# An antibody Fv modelled against a DUF1508 domain-containing protein

The starting design was an antibody Fv directed at a DUF1508 domain-containing protein from Rhodobacterales. All structures and binding outcomes described here were computed, and none was measured experimentally.

Target: MTKTPIYKFRLGLITATIWENDNFYSVDMTRSYKNSEGQWQNTTSYSHADLLNLAKCAERAENWIARKSNVS

Starting design: VH: QVQLQESGPGLVKPSQTLSLTCTVSGYSITSGYEWNWIRQHPGKGLEWIGYILYGDITNYNPSLKSRVTISRDTSKNQFSLKLSSVTAADTAVYYCARLEQEETYWGQGTLVTVSS VL: DVVMTQSPLSLPVTLGQPASISCRSSQSDLKSNDYLLLEWFQQRPGQSPRLLIYGVSNRDSGVPDRFSGSGSGTDFTLKISRVEAEDVGVYYCYQFFQPPFTFGQGTKLEIK

Here is the predicted structure of the unmutated complex.
Amino acid sequence: MTKTPIYKFRLGLITATIWENDNFYSVDMTRSYKNSEGQWQNTTSYSHADLLNLAKCAERAENWIARKSNVS
Amino acid sequence: QVQLQESGPGLVKPSQTLSLTCTVSGYSITSGYEWNWIRQHPGKGLEWIGYILYGDITNYNPSLKSRVTISRDTSKNQFSLKLSSVTAADTAVYYCARLEQEETYWGQGTLVTVSS
Amino acid sequence: DVVMTQSPLSLPVTLGQPASISCRSSQSDLKSNDYLLLEWFQQRPGQSPRLLIYGVSNRDSGVPDRFSGSGSGTDFTLKISRVEAEDVGVYYCYQFFQPPFTFGQGTKLEIK
Repeated sequence: MTKTPIYKFRLGLITATIWENDNFYSVDMTRSYKNSEGQWQNTTSYSHADLLNLAKCAERAENWIARKSNVS
Repeated sequence: QVQLQESGPGLVKPSQTLSLTCTVSGYSITSGYEWNWIRQHPGKGLEWIGYILYGDITNYNPSLKSRVTISRDTSKNQFSLKLSSVTAADTAVYYCARLEQEETYWGQGTLVTVSS
Repeated sequence: DVVMTQSPLSLPVTLGQPASISCRSSQSDLKSNDYLLLEWFQQRPGQSPRLLIYGVSNRDSGVPDRFSGSGSGTDFTLKISRVEAEDVGVYYCYQFFQPPFTFGQGTKLEIK
């Protein structure tokens, strides 16, 4: 089974990655932050300020996948 | 169609605050997109200044952070740049932009000259 | 800060010939697919920048198929298979892997 990243996009601190699996697409979404040492890290914990961006990333991922698979 | 238009003074005196406004049409800035300021120096190319997004969260280029404020006025569908304590090095064309891959839109750009 | 280094900075090309522009990221510890947050912009004389390529290799709507992008990791390339007069301008690579977001220095393409 292979899992290949085929598209990635970012909105604010939210990054969405679309993966192609053998029979389906999957999406991960992470939030970037700077730690106390000034280094960028990722988390799956979202603040209130990130929620609209997270929702938009989910919508964009759905639209991209639908277009790629000719699903209407 | 989304359109962005910069406005503000084209001439600013040294030590003063550069103040620009971007008016957005065709889309509400209260949505979850980033609203960016970018500038272009002669001979230096393009420099990202920073953005504002939902919840008034800002992120600024560290090279400018101490002098930059980006804000928005949702009732006018506008977002703004203030750059304090300007010098001749801040002379550039200033763009507002939404840089969202296939949903990317740039304003036309406005030249700001810092001169006595 | 991630530095994007373009080569060449000046690119005189004979009309109808191919052109190639290189962009290299200083970020060496990217997550396996973070480099996909790489774009190319075209700025024609007197105009605002225009998106050409997103996600390393995807042409934006209305971009002619003579433009193509490729790359992975830290090395990226924009190619024009046959340069036309309308292709004159400055080309920038742009990273938004992490703030501060940065552009390459620009490559000025001219017809010689």

Numbering is sequential along each chain; binder residues are marked VH or VL, and unmarked residues belong to the target.

The Fv lay across the target strand running from Tyr7 to Leu11 and a nearby helix. VH Gln101 hydrogen-bonded to the Lys8 backbone, VH Glu100 formed a salt bridge with helical Arg60, and VL Leu37 rested on Lys8, Phe9 and Arg10. CDR-L1 also reached Pro5, and CDR-L3 reached Trp40. Each step was compared with the reference, the best design up to that point.

## The helix face and Arg10

In step 1, VH p.Tyr27Lys left predicted binding essentially unchanged and was not kept. The CDR-H1 tyrosine had hydrogen-bonded to Lys56, whereas lysine found no stable partner, and VH Tyr54 also let go of Ala49. Neither contact appeared essential.

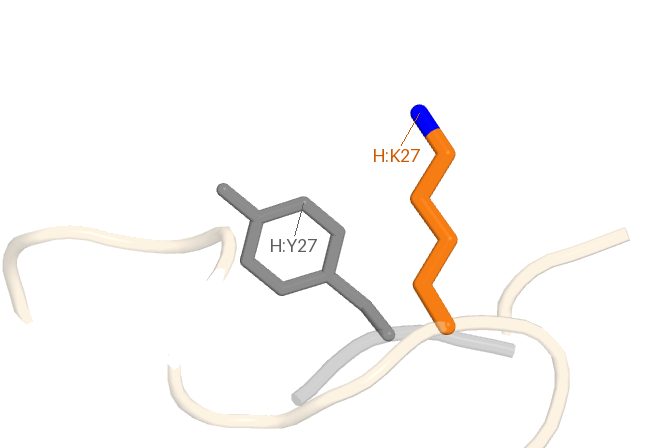
VH p.Tyr27Lys, with the old binder laid onto the new pose, old side chain gray and new orange; target residues, blue in these close-ups, are too distant to be drawn. Here and below, any dashes link polar atoms that lie close in one sampled model; some don't hold up in repeat predictions, and the text doesn't count them.

Step 2, VH p.Ile57Tyr, came out level in the prediction, so the reference stood. Isoleucine in CDR-H2 had leaned on Ala49, while the larger ring made no lasting contact. That small hydrophobic patch probably contributed little.

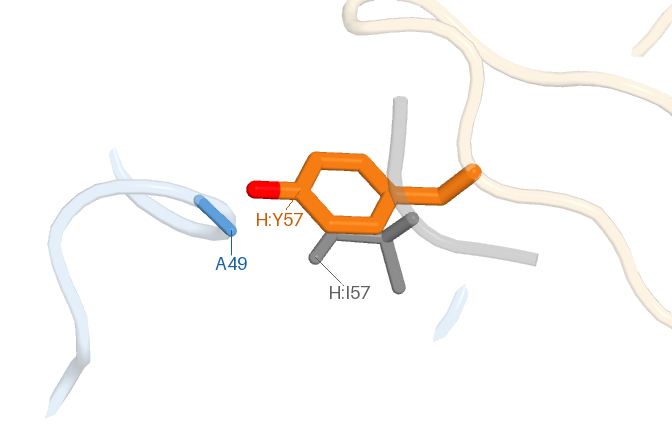
VH p.Ile57Tyr beside target Ala49.

Computed binding also held steady with VL p.Phe101Leu in step 3, which was not adopted. The shorter CDR-L3 side chain gave up its packing on Arg10, while VL Asn33 gained packing on Lys8. The aromatic ring seemed dispensable.

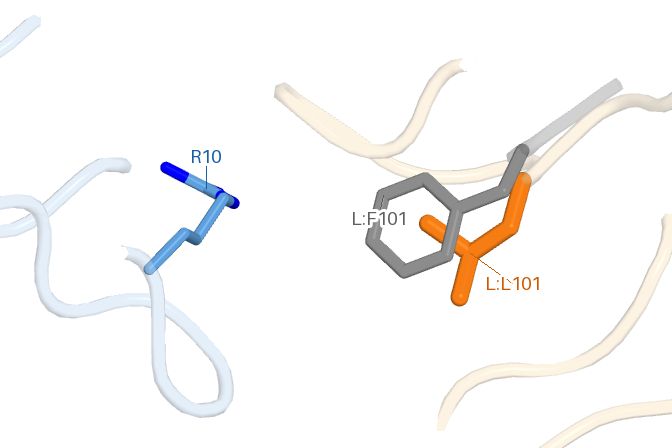
VL p.Phe101Leu beside target Arg10.

VH p.Ser31Asp, step 4, was expected to leave affinity about the same and was set aside. Serine had only grazed Leu52 and Lys56. Aspartate could in principle pair with the lysine, but it too merely brushed it.

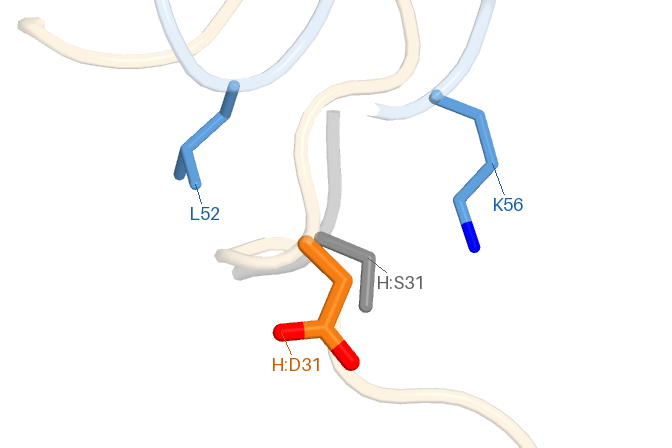
VH p.Ser31Asp with target Leu52 and Lys56.

Step 5 combined VH p.Tyr27Lys/p.Tyr33Phe/p.Tyr51Arg with VL p.Asn33Val, came out behind in the prediction and was dropped. No reliable pose emerged. Previously, VH Tyr33 had covered Leu11, VH Tyr51 had skirted Arg10, and VL Asn33 had hydrogen-bonded to Lys8. An arginine near Arg10 might be repelled, and valine cannot form that hydrogen bond, but the cause could not be isolated.

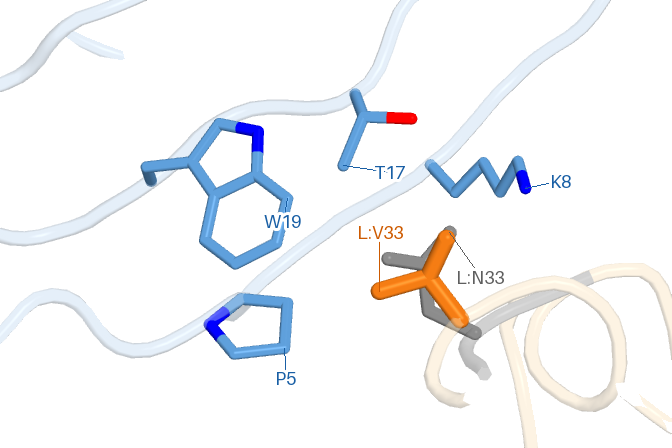
VL p.Asn33Val with target Pro5, Lys8, Thr17 and Trp19.

## The N-terminal loop and the Gly12 region

With VL p.Asn33Tyr in step 6, predicted binding was stronger, and this became the reference. Asparagine had touched Pro5 and bonded to Lys8. Tyrosine spread over Thr4, Pro5 and Trp19 and hydrogen-bonded to the Lys3 backbone. The backbones of VL Ser32 and VL Phe96 gained bonds to Lys8 and Arg10 respectively, although VH Tyr54 left Ala49. A broad ring plausibly suited the proline and tryptophan surfaces better than a small amide.

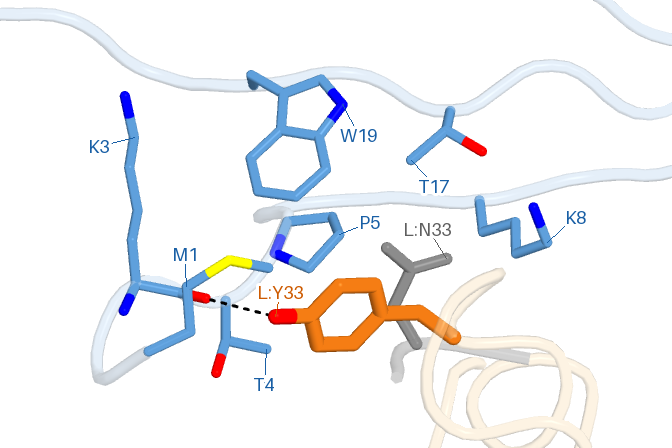
VL p.Asn33Tyr with target residues including Lys3, Thr4, Pro5 and Trp19.

Computed binding went up with VH p.Leu53Asp in step 7, and the substitution was carried forward. Leucine had lain against Gly12; aspartate had no persistent contact of its own. Instead, VH Glu34 gained a salt bridge to Arg10, and VH Tyr54 engaged Leu11 and the Asn53 backbone, while packing on Lys56, Ala49 and Phe9 was lost elsewhere. The benefit may have been indirect, with a smaller, polar residue letting CDR-H2 settle differently.

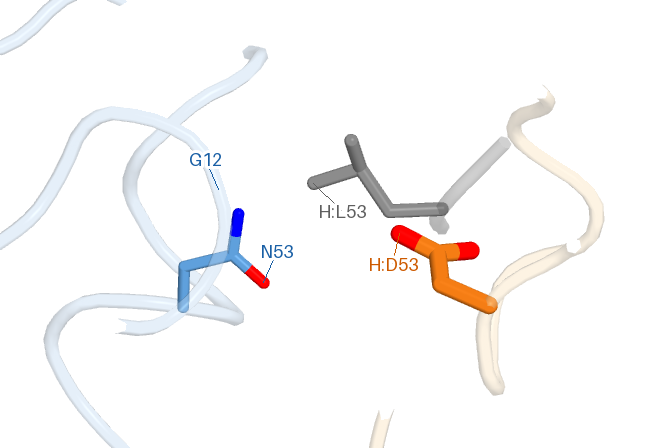
VH p.Leu53Asp with target Gly12 and Asn53.

Step 8, VH p.Glu34Gln/p.Glu103Asp with VL p.Leu36Phe/p.Phe97Lys, was expected to reduce affinity greatly and was discarded. The complex could not be placed with confidence. Glutamine removed the charge that had paired with Arg10, lysine added a positive charge near that arginine, and phenylalanine enlarged a residue already against Pro5 and Lys8. VH Glu103 had only brushed Arg67. Individual effects could not be separated.

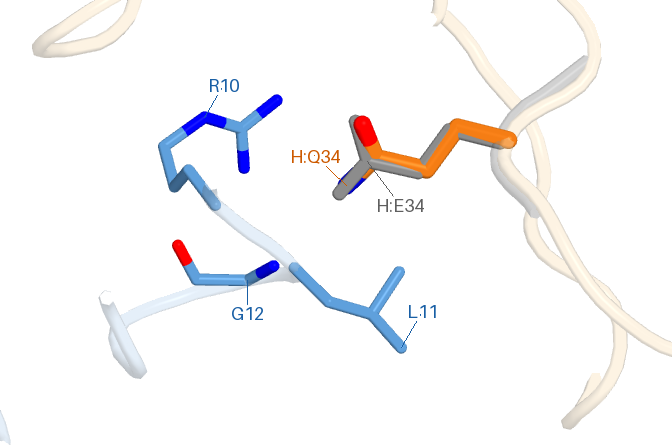
VH p.Glu34Gln laid onto the earlier design's pose, with target Arg10, Leu11 and Gly12.

For VL p.Tyr33Trp in step 9, the prediction was a tie, and tyrosine stayed. Tryptophan still covered Thr4, Pro5 and Trp19, exchanging the Lys3 hydrogen bond for packing on Thr2, while VH Glu103 gained a salt bridge to Arg67. Aromatic coverage therefore seemed to matter more than the hydroxyl.

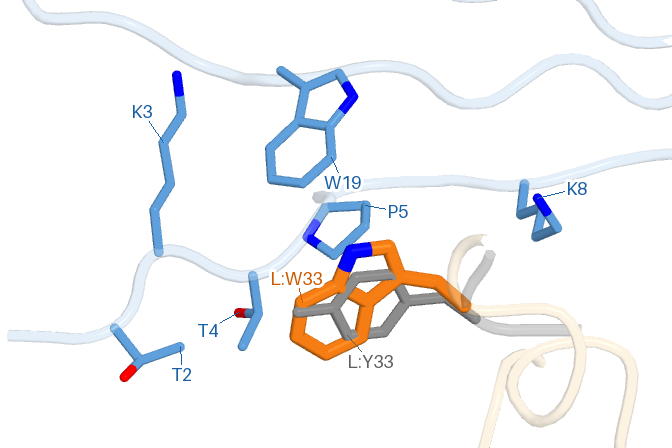
VL p.Tyr33Trp with target residues including Thr2, Thr4, Pro5 and Trp19.

## Lys56, Arg60 and the Trp40 edge

Step 10 joined VH p.Glu34Asp/p.Tyr54Ser/p.Glu103Asp to VL p.Pro99Leu, came out ahead in the prediction and supplied the new reference. VH Asp34 lost the Arg10 salt bridge but kept contact with Leu11 and the Gly12 backbone. VH Ser54 replaced the tyrosine's broad contacts with Leu11 and the helix by a hydrogen bond to Lys56. VH Asp103 paired with Arg60, and VL Leu99 packed and bonded against Trp40, which proline had by then stopped holding.

Nearby, VH Asp53 gained a hydrogen bond to Asn53, and the VH Thr30 backbone replaced that of VH Ser31 at Lys56, while some VL packing on Tyr7 and Arg10 disappeared. Short polar groups may have suited the basic helix face, and leucine the indole, but the credit belonged to the set.

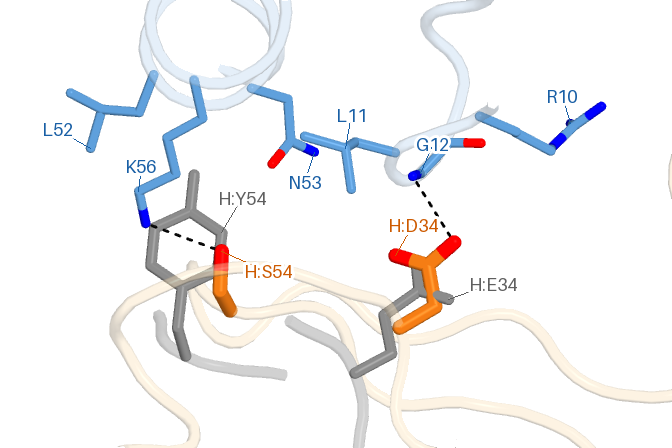
VH p.Glu34Asp/p.Tyr54Ser with target Arg10, Leu11, Gly12, Leu52, Asn53 and Lys56.

Predicted binding was far weaker in step 11, VH p.Tyr51Met/p.Ile57Met/p.Glu102Trp with VL p.Gln98His, which was rejected. The Fv adopted a different pose. VH Glu102 had bonded to Tyr7, whereas tryptophan lay among Arg10, Leu13, Ser32 and Trp40. VH Met57 moved to the region of Trp64, and VH Met51 and VL His98 lost their predecessors' contacts with Gly12 and Trp40 respectively. The new hydrophobic contacts apparently did not compensate for the original fit.

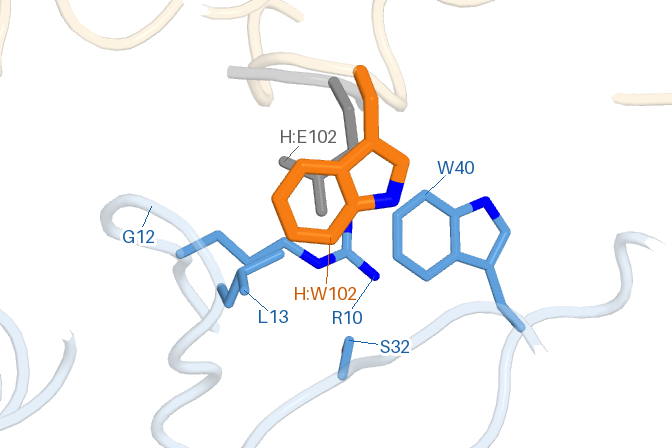
VH p.Glu102Trp, with the old binder laid onto the new pose, among target Arg10, Gly12, Leu13, Ser32 and Trp40.

## The strand and its flanking loops

In step 12, VL p.Phe96Ile sent computed binding down and was not retained. Phenylalanine had packed on Arg10 and bonded to it through its backbone; isoleucine scarcely reached it. VH contacts with Lys56 were reshuffled, and VH Glu100 left Phe9. A flat ring probably supports the arginine better than a branched aliphatic group.

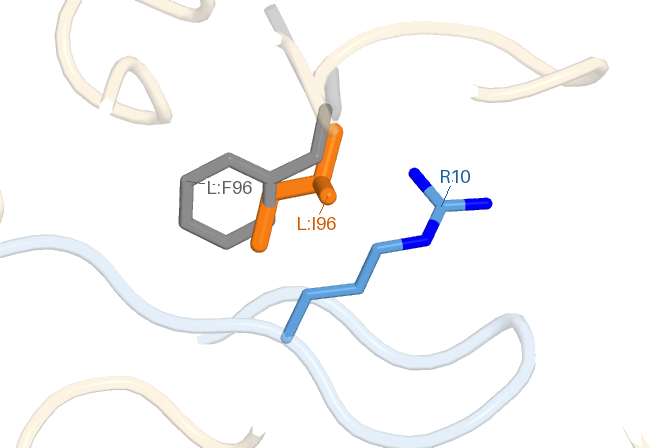
VL p.Phe96Ile beside target Arg10.

VH p.Gly32Thr, step 13, was expected to reduce affinity, so glycine remained. Threonine added only a glancing contact with Leu11 to that with Lys56. Despite new hydrogen bonds from VH Ser31 and VH Gln101, VH Glu100 lost its packing on Phe9 and Arg60 and its bond to the Arg10 backbone. Added bulk in CDR-H1 may have displaced CDR-H3.

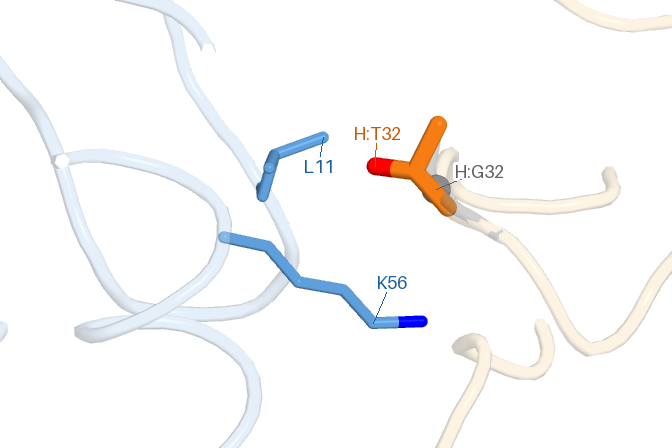
VH p.Gly32Thr with target Leu11 and Lys56.

Step 14, VH p.Asp53Gly/p.Ser54Arg with VL p.Tyr33Asp/p.Leu37Gly, came out far behind in the prediction and was abandoned. It yielded no dependable pose. The substitutions removed the side chains bonding to Asn53 and Lys56, the ring over Pro5 and Trp19, and the leucine on Lys8 and Phe9. Any of these losses could have contributed.

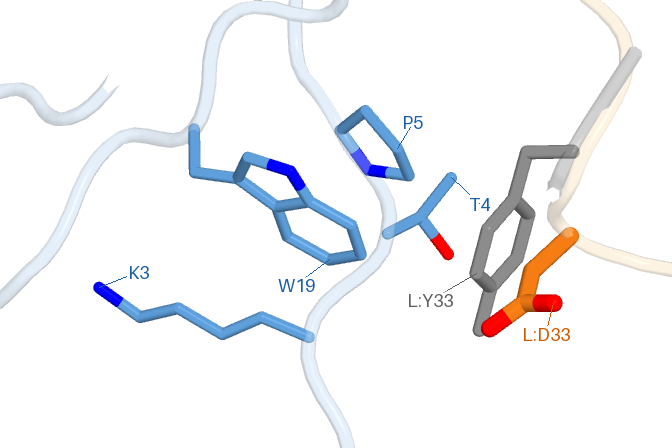
VL p.Tyr33Asp laid onto the earlier design's pose, with target Lys3, Thr4, Pro5 and Trp19.

With VL p.Leu37Glu alone in step 15, computed binding went down sharply, and the reference was kept. Leucine had covered Lys8 and Phe9. Glutamate, in an altered pose, touched Phe9 and Arg10 and bonded to the Arg10 backbone. Despite its basic neighbours, this site appeared to need a nonpolar side chain.

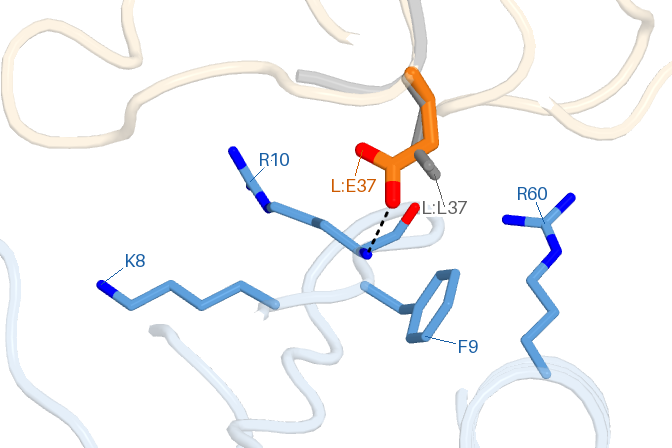
VL p.Leu37Glu, with the old binder laid onto the new pose, near target Lys8, Phe9, Arg10 and Arg60.

Step 16, VH p.Asp53Phe, made predicted binding much weaker and was not kept. The ring packed on Gly12 and Leu13 in place of the bond to Asn53. VH Tyr27 and VH Tyr33 gained contacts, but VH Thr30 and VH Ser54 released Lys56, and VH Glu100 left Phe9. As with the original leucine, hydrophobic bulk here seemed to hinder seating against the helix.

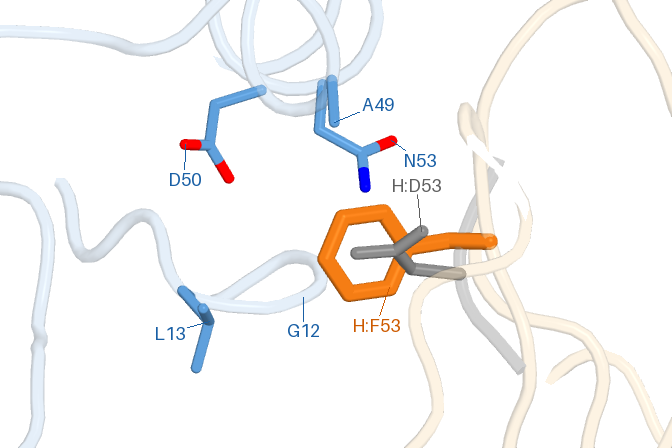
VH p.Asp53Phe, with the old binder laid onto the new pose, near target Gly12, Leu13, Ala49, Asp50 and Asn53.

## The interface as a whole

The best design was that of step 10, carrying VH p.Glu34Asp/p.Leu53Asp/p.Tyr54Ser/p.Glu103Asp and VL p.Asn33Tyr/p.Pro99Leu. Its predicted binding was far stronger than at the start, and its interface was confidently modelled.

Final design: VH: QVQLQESGPGLVKPSQTLSLTCTVSGYSITSGYDWNWIRQHPGKGLEWIGYIDSGDITNYNPSLKSRVTISRDTSKNQFSLKLSSVTAADTAVYYCARLEQEDTYWGQGTLVTVSS VL: DVVMTQSPLSLPVTLGQPASISCRSSQSDLKSYDYLLLEWFQQRPGQSPRLLIYGVSNRDSGVPDRFSGSGSGTDFTLKISRVEAEDVGVYYCYQFFQLPFTFGQGTKLEIK

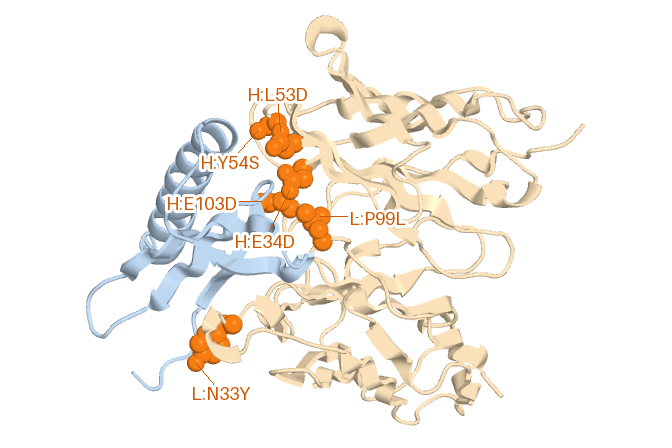
The final complex, with the target pale blue, the binder pale orange and side chains that differ from the start as orange spheres.

The predictions favored a binder that held the Tyr7 to Leu11 strand through CDR-H3 hydrogen bonds, with leucine at VL 37 over Lys8 and Phe9 and phenylalanine at VL 96 against Arg10. The Pro5 and Trp19 patch preferred a large aromatic at VL 33. Along the helix, the favored arrangement had aspartate at VH 53 facing Asn53, serine at VH 54 facing Lys56, and acids at VH 100 and VH 103 facing Arg60, while VL Leu99 rested on Trp40. The residues at VH 54, VH 103 and VL 99 were supported only as part of a group.

VH 27, VH 31, VH 57 and VL 101 tolerated the single substitutions tried. The predictions argued against hydrophobic bulk at VH 53, threonine in place of VH Gly32, an acid at VL 37 and loss of the ring at VL 96.